User: The target is the small ribosomal subunit protein bS6 from Syntrophus: MRRYETVVIAQANLPEDDLTGLIDRYSSIITDRKGAVVKVDRWGVRKLAYDIKKQTRGTYVLYDFAATSDAVAEMERNLKIDDNVLKFMTIMTDPDTTPEKIMKEIEALVKKDEVVEKAEASAEPTSETSGSAPSAEAGESAGSSASPATAEEK

The starting design is a 68-residue minibinder: NDEDEDEDDEEDLIIARKLLRIFYKRLKYLYREFKKSDDADDIEDVRRQLRKLVETAREWIGILFPPQ

How does it sit?

Model: All structures and binding effects here are computed predictions, not experimental results. The binder lays two helices across the target's sheet. In the first, Asp8 and Asp12 pair with target Arg46, while Ile15, Lys18 and Leu19 rest on target Trp43. Farther along, residues from Ile22 to Tyr29 reach target Glu5 and the stretch from Met89 to Pro95. In the second, Trp60 lies on the sheet, Glu59 pairs with target Lys87, and Ile63 meets the target's loop around Ala49.

User: What does Asp12Asn/Glu55Arg do? Asp12 forms a salt bridge with target Arg46, and Glu55 has no lasting contact.

Model: The modelled interaction gets stronger, and this design becomes the incumbent, the best so far and the base for further replacements. Asn12 hydrogen-bonds to target Arg46, while Arg55 stays clear of the target. Both reduce the binder's negative charge, which may help, but neither can be credited alone.

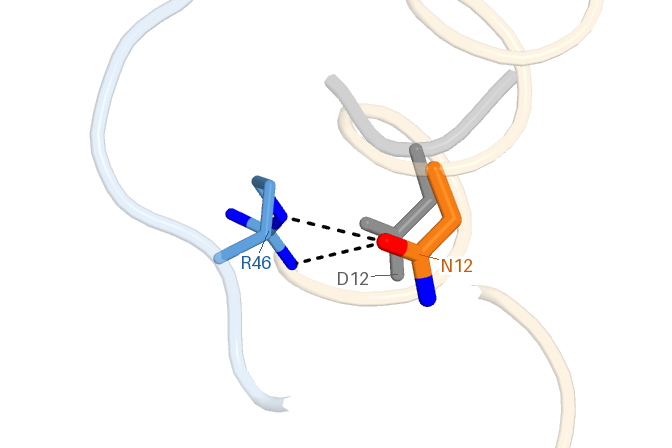
Asp12Asn beside target Arg46, with the old side chain gray, the new one orange and target residues blue. The close-ups each come from a single predicted structure, whose polar contacts are dashed; only those that persist from model to model count as bonds in the text.

User: And Trp60Met? The tryptophan touches target Val7, Ile9, Tyr60, Lys87, Phe88 and Met89.

Model: The modelled interaction gets much weaker. Of those partners, Met60 keeps only Val7 and Met89. A slim, flexible chain probably cannot cover this largely hydrophobic patch as the broad indole ring does.

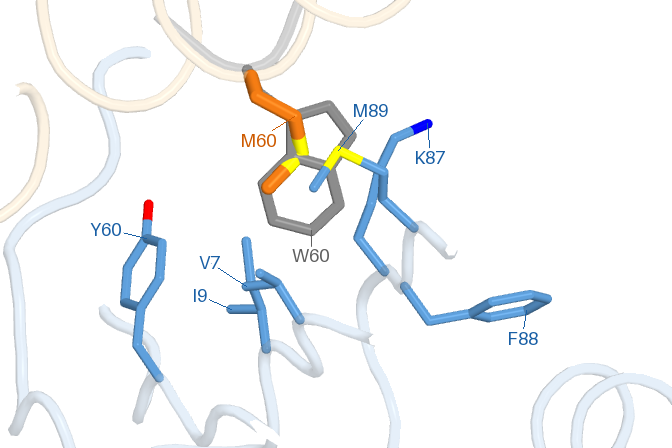
Trp60Met with target Val7, Ile9, Tyr60, Lys87, Phe88 and Met89.

User: What about Phe23Leu/Tyr29His/Leu53Tyr? Phe23 rests on target Met89, Tyr29 on target Met92 and Pro95, and Leu53 grazes target Ile91.

Model: This makes the modelled interaction far weaker. His29 keeps the tyrosine's partners, but Leu23 only brushes target Ile91 and Tyr53 has no stable contact. Binder Arg26 also lets go of target Met92, and binder Thr56 of Met89. Packing along that strand seems to loosen, though no single culprit emerges.

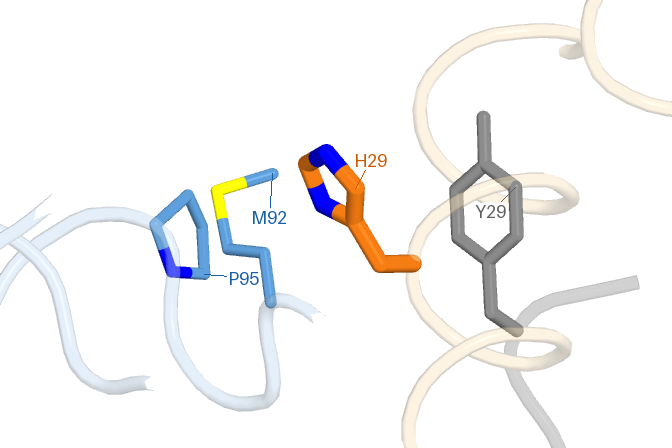
Tyr29His with target Met92 and Pro95.

User: How does Ile15Thr/Lys18Pro/Trp60Glu fare? Ile15 touches target Trp43, Arg46 and Tyr60, Lys18 lies against Trp43, and Trp60 covers its patch of sheet.

Model: The modelled interaction weakens greatly, and the binder has no reliable placement. Proline may disrupt the first helix, while glutamate brings charge to a greasy surface, but their effects cannot be separated.

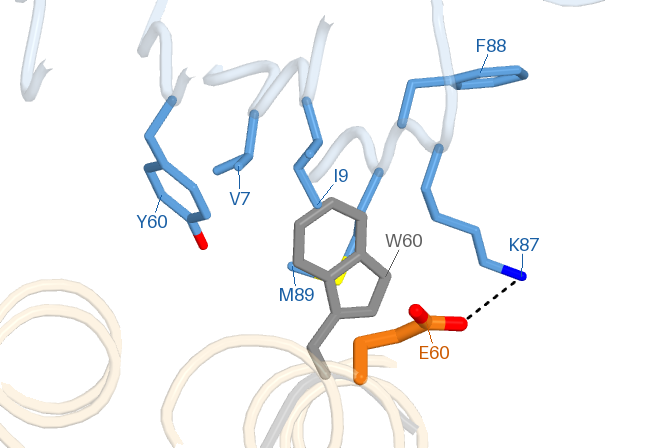
Trp60Glu with target Val7, Ile9, Tyr60, Lys87, Phe88 and Met89.

User: Suppose the combination is Ile22Val/Trp60Glu/Phe65Val. Besides Trp60's patch, that involves Ile22 on target Glu5, Trp43 and Ile91, and Phe65 just reaching target Ala49.

Model: The result is a much weaker modelled interaction. Val22 loses target Trp43, and Val65 makes no lasting contact. Glu60 forms a salt bridge with target Lys87 and touches Met89, but leaves the rest of the patch. The new ion pair apparently cannot repay so much lost packing.

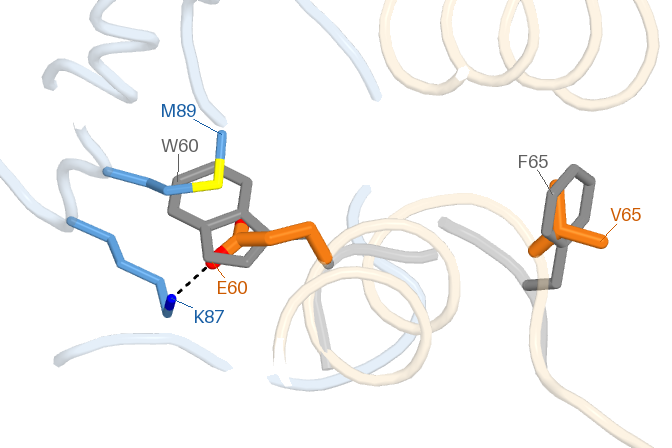
Trp60Glu/Phe65Val with target Lys87 and Met89, the old binder overlaid on the new pose.

User: What happens with Arg26Leu/Leu64Tyr? Arg26 lies along target Ile91 and Met92 and hydrogen-bonds to the Met92 backbone, while Leu64 touches target Tyr60.

Model: The modelled interaction gets far weaker. Leu26 keeps the packing, but its side chain cannot hydrogen-bond. Tyr64 hardly meets target Tyr60, binder Trp60 loses that residue, and binder Ile63 loses target Ile9 and Ile52. The bulkier ring may be unsettling its neighbours.

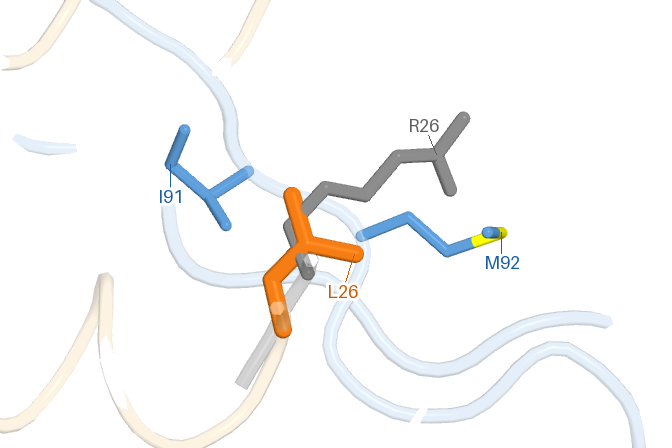
Arg26Leu with target Ile91 and Met92.

User: And Glu3Gly/Ile14Glu/Arg26Gly? Of these, only Arg26 holds the target, at Ile91 and Met92.

Model: Here the modelled interaction gets weaker. Gly26 scarcely reaches those residues and loses the hydrogen bond, while Gly3 and Glu14 stay off the target. The missing arginine is a plausible cause, although glycine can also destabilize helices.

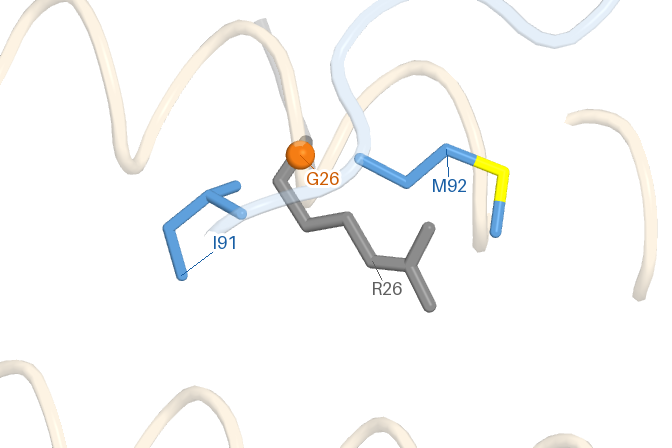
Arg26Gly with target Ile91 and Met92.

User: What of Ile15Thr/Trp60Glu, changing the isoleucine by target Trp43, Arg46 and Tyr60 and the tryptophan on the sheet?

Model: The modelled interaction stays about the same, so the incumbent remains. The pose shifts, and Glu60 again holds only target Lys87 and Met89. Thr15 keeps target Trp43 and Tyr60 and hydrogen-bonds to Arg46. Binder Asp8 gains target Lys47 and Arg57, and binder Asn12 bonds to the Lys47 backbone. These gains may offset the missing ring.

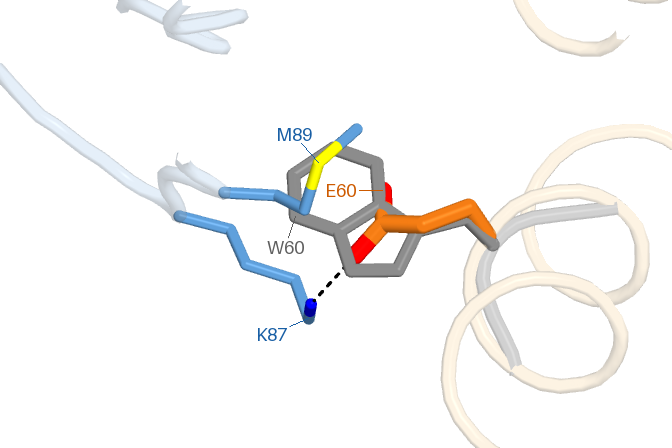
Trp60Glu with target Lys87 and Met89, the old binder overlaid on the new pose.

User: How about Ile15Thr/Arg26Gly, pairing that isoleucine with the arginine on target Ile91 and Met92?

Model: There is little change in the modelled interaction, and neither replacement is kept. The same contacts appear around Thr15, Asp8 and Asn12, while Gly26 gives up the hydrogen bond and most of the packing. A gain at one end of the helix may cancel a loss at the other.

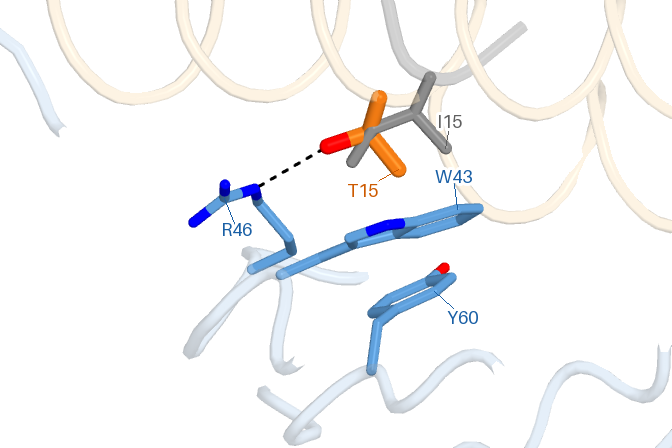
Ile15Thr with target Trp43, Arg46 and Tyr60.

User: And Ile15Thr alone, at its site by target Trp43, Arg46 and Tyr60?

Model: The modelled interaction gets stronger, making this the new incumbent. Threonine seems to suit a partly polar site: it still meets the aromatic rings, and its hydroxyl can bond to target Arg46. Binder Asp8 again touches target Lys47 and pairs with Arg57, and binder Asn12 bonds to the Lys47 backbone, though binder Thr56 loses target Met89. This suggests that Glu60 and Gly26 each cancel a real gain in the preceding designs.

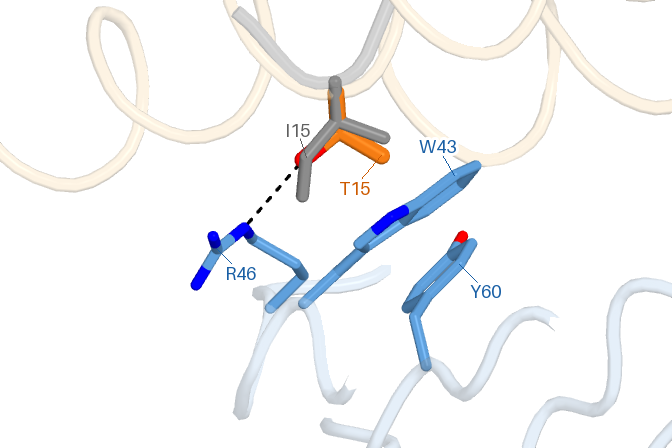
Ile15Thr on its own, with target Trp43, Arg46 and Tyr60.

User: What does Lys18Met/Leu53Ile do? Lys18 leans on target Trp43, and Leu53 skims target Ile91.

Model: It leaves the modelled interaction much weaker, with no dependable pose. Lysine's charge may matter beside the aromatic ring, or the branched isoleucine may disturb the binder's fold. The earlier contacts do not settle which.

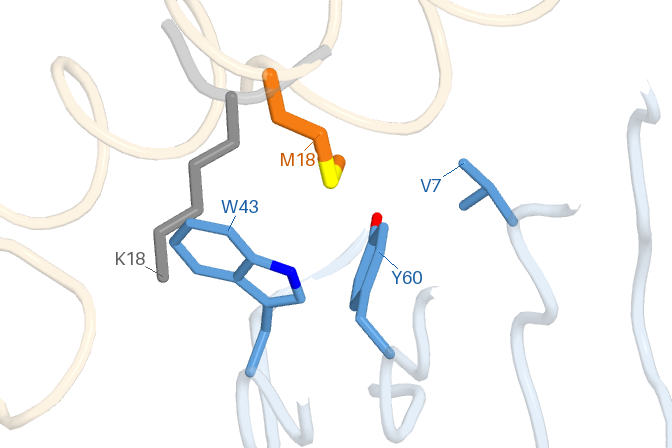
Lys18Met with target Val7, Trp43 and Tyr60.

User: Consider Arg26Gln/Ile63Met/Leu64Tyr. Arg26 holds target Ile91 and Met92, and Leu64 target Tyr60. Ile63 nestles among target Ile9, Leu48, Tyr50, Ile52 and Lys87, with a backbone hydrogen bond to Ala49.

Model: The modelled interaction becomes far weaker. Gln26 preserves the bond to target Met92, and Tyr64 touches target Ala49 and bonds to Tyr60. But Met63 reaches only target Ala49 and Tyr50, without the backbone bond, and binder Glu11 and Asn12 lose their links to target Arg46 and Lys47. Poorer seating against the loop is a likely contributor.

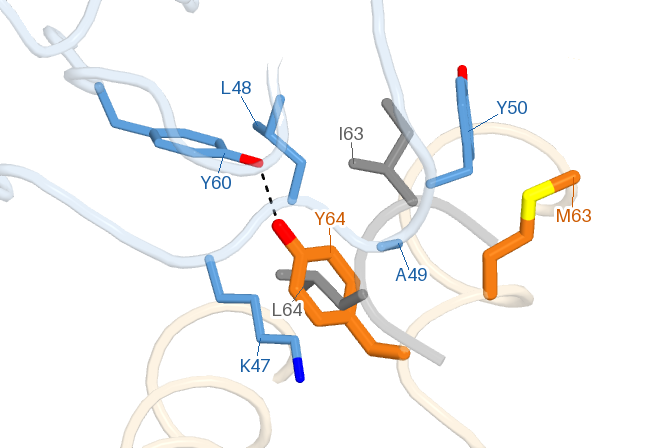
Ile63Met/Leu64Tyr with target Lys47, Leu48, Ala49, Tyr50 and Tyr60, the old binder overlaid on the new pose.

User: And Thr15Glu/Lys18Ile/Ile63Leu? Thr15 bonds to target Arg46, it and Lys18 touch target Trp43, and Ile63 fills the pocket by the loop.

Model: The modelled interaction gets much weaker, and no trustworthy pose emerges. Glutamate may fit poorly against the aromatic rings, and leucine branches differently from isoleucine, but any of the three replacements could be responsible.

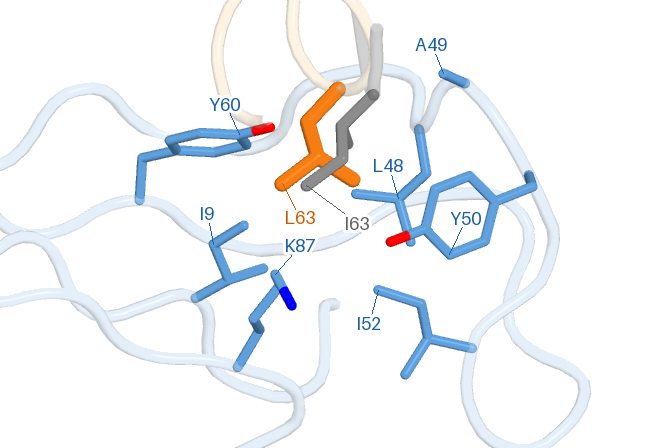
Ile63Leu with target Ile9, Leu48, Ala49, Tyr50, Ile52, Tyr60 and Lys87.

User: What about Glu59Gln/Leu64His? Glu59 forms a salt bridge with target Lys87, and Leu64 rests against target Tyr60.

Model: A far weaker modelled interaction results. Gln59 makes a backbone hydrogen bond to target Tyr50, and His64 bonds to target Tyr60 and the Lys47 backbone. Yet the salt bridge is gone, and binder Ile63 loses target Ile9. The added hydrogen bonds seem a poor exchange.

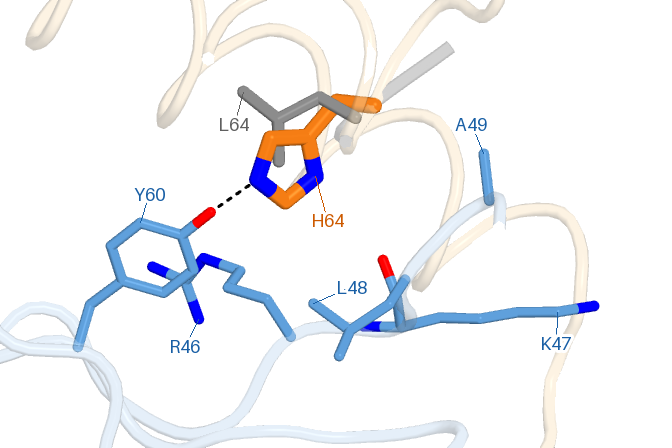
Leu64His with target Arg46, Lys47, Leu48, Ala49 and Tyr60.

User: Does Arg51Met matter? Arg51, in the second helix, has no lasting target contact.

Model: The modelled interaction is essentially unchanged, and the replacement is not kept. Met51 also stays off the target, which probably explains the tolerance.

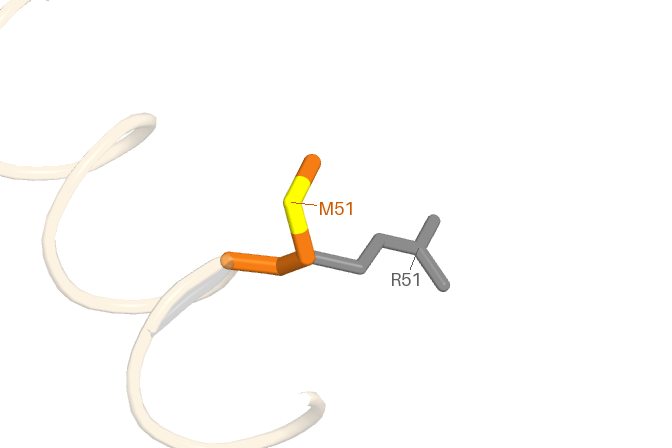
Arg51Met, the old binder overlaid on the new pose, with no target residue near enough to draw.

User: And Asp4Ser? Asp4 sits early in the first helix, clear of the target.

Model: The modelled interaction holds about level, so the incumbent stands. Ser4 finds no partner either, and removing this one charge has no evident effect.

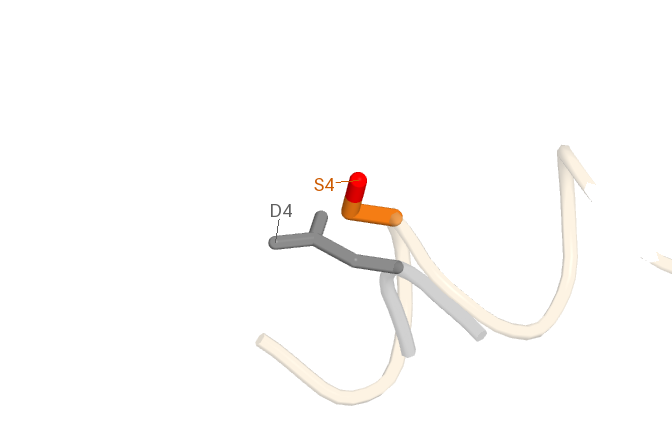
Asp4Ser, with no target residue near enough to draw.

User: How does Glu3Ser/Asp9Leu/Glu10Arg fare? None of these first-helix residues steadily touches the target.

Model: The modelled interaction gets stronger, and the design becomes the incumbent. The new residues make no lasting contacts, so the interface does not explain it. Thinning a dense run of acidic side chains may steady the helix, but the individual contributions are unknown.

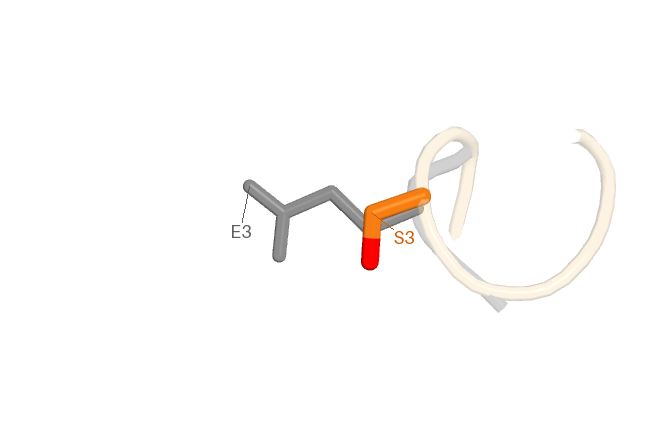
Glu3Ser, with no target residue near enough to draw.

User: What happens with Leu20Met/Arg26Gly/Arg55Ala? Leu20 and Arg55 are off the interface, while Arg26 holds target Ile91 and Met92.

Model: This time the modelled interaction gets weaker. Met20 and Ala55 stay off the target, and binder Thr56 regains target Met89. Gly26 again loses the hydrogen bond and most of the packing, which is the likeliest cost.

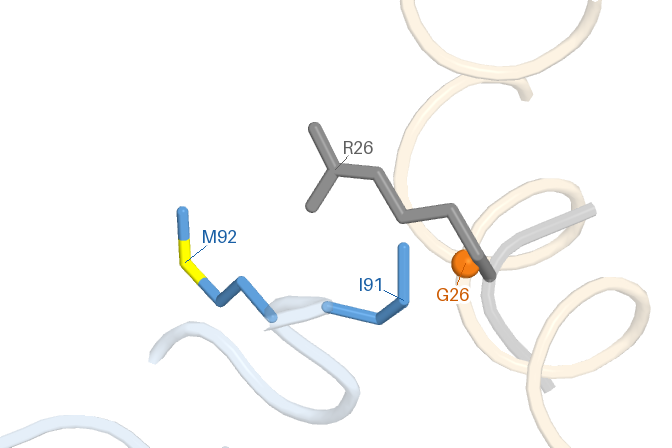
Arg26Gly with target Ile91 and Met92.

User: And Thr15Gln/Lys18Trp? Both old residues touch target Trp43, and Thr15 also meets target Tyr60 and Arg46.

Model: The modelled interaction gets far weaker, with no convincing placement of the binder. Larger side chains may crowd target Trp43. Every design that replaces Lys18 loses its pose, although each carries other replacements too.

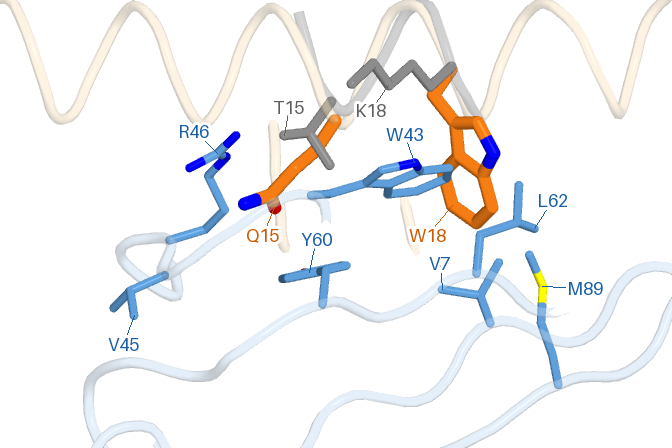
Thr15Gln/Lys18Trp overlaid on the earlier pose, with target Val7, Trp43, Val45, Arg46, Tyr60, Leu62 and Met89.

User: Which design is best overall?

Model: The one carrying Glu3Ser/Asp9Leu/Glu10Arg/Asp12Asn/Ile15Thr/Glu55Arg. Its modelled interaction is much stronger than the starting design's, and its interface is predicted with confidence.

Its sequence is: NDSDEDEDLRENLITARKLLRIFYKRLKYLYREFKKSDDADDIEDVRRQLRKLVRTAREWIGILFPPQ

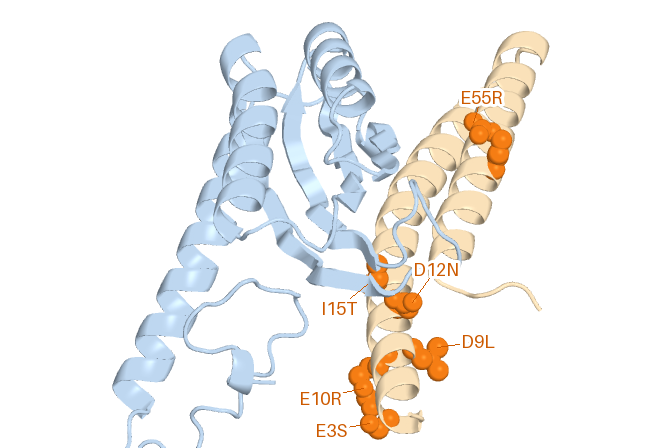
The final complex, with the target pale blue, the binder pale orange and side chains that differ from the start as orange spheres.

User: What does this target want from a binder?

Model: The predictions favor a broad aromatic ring at binder position 60 and a small hydroxyl-bearing side chain at 15, the two preferences shown by single replacements. Around target Arg46, Lys47 and Arg57, they favor the polar network of binder Asp8, Glu11, Asn12 and Thr15.

Combined replacements argue less directly for keeping binder Lys18 on target Trp43, hydrophobic Ile22 and Phe23 on the sheet, and the long, hydrogen-bonding Arg26 at target Met92. The same holds for acidic Glu59 by target Lys87 and aliphatic Ile63 and Leu64 near the loop.

The predictions disfavor shrinking or charging position 60, glycine at 26, polar rings at 64, and trading close packing for extra hydrogen bonds. Away from the interface, a less acidic binder may help, though not every removed charge makes a difference.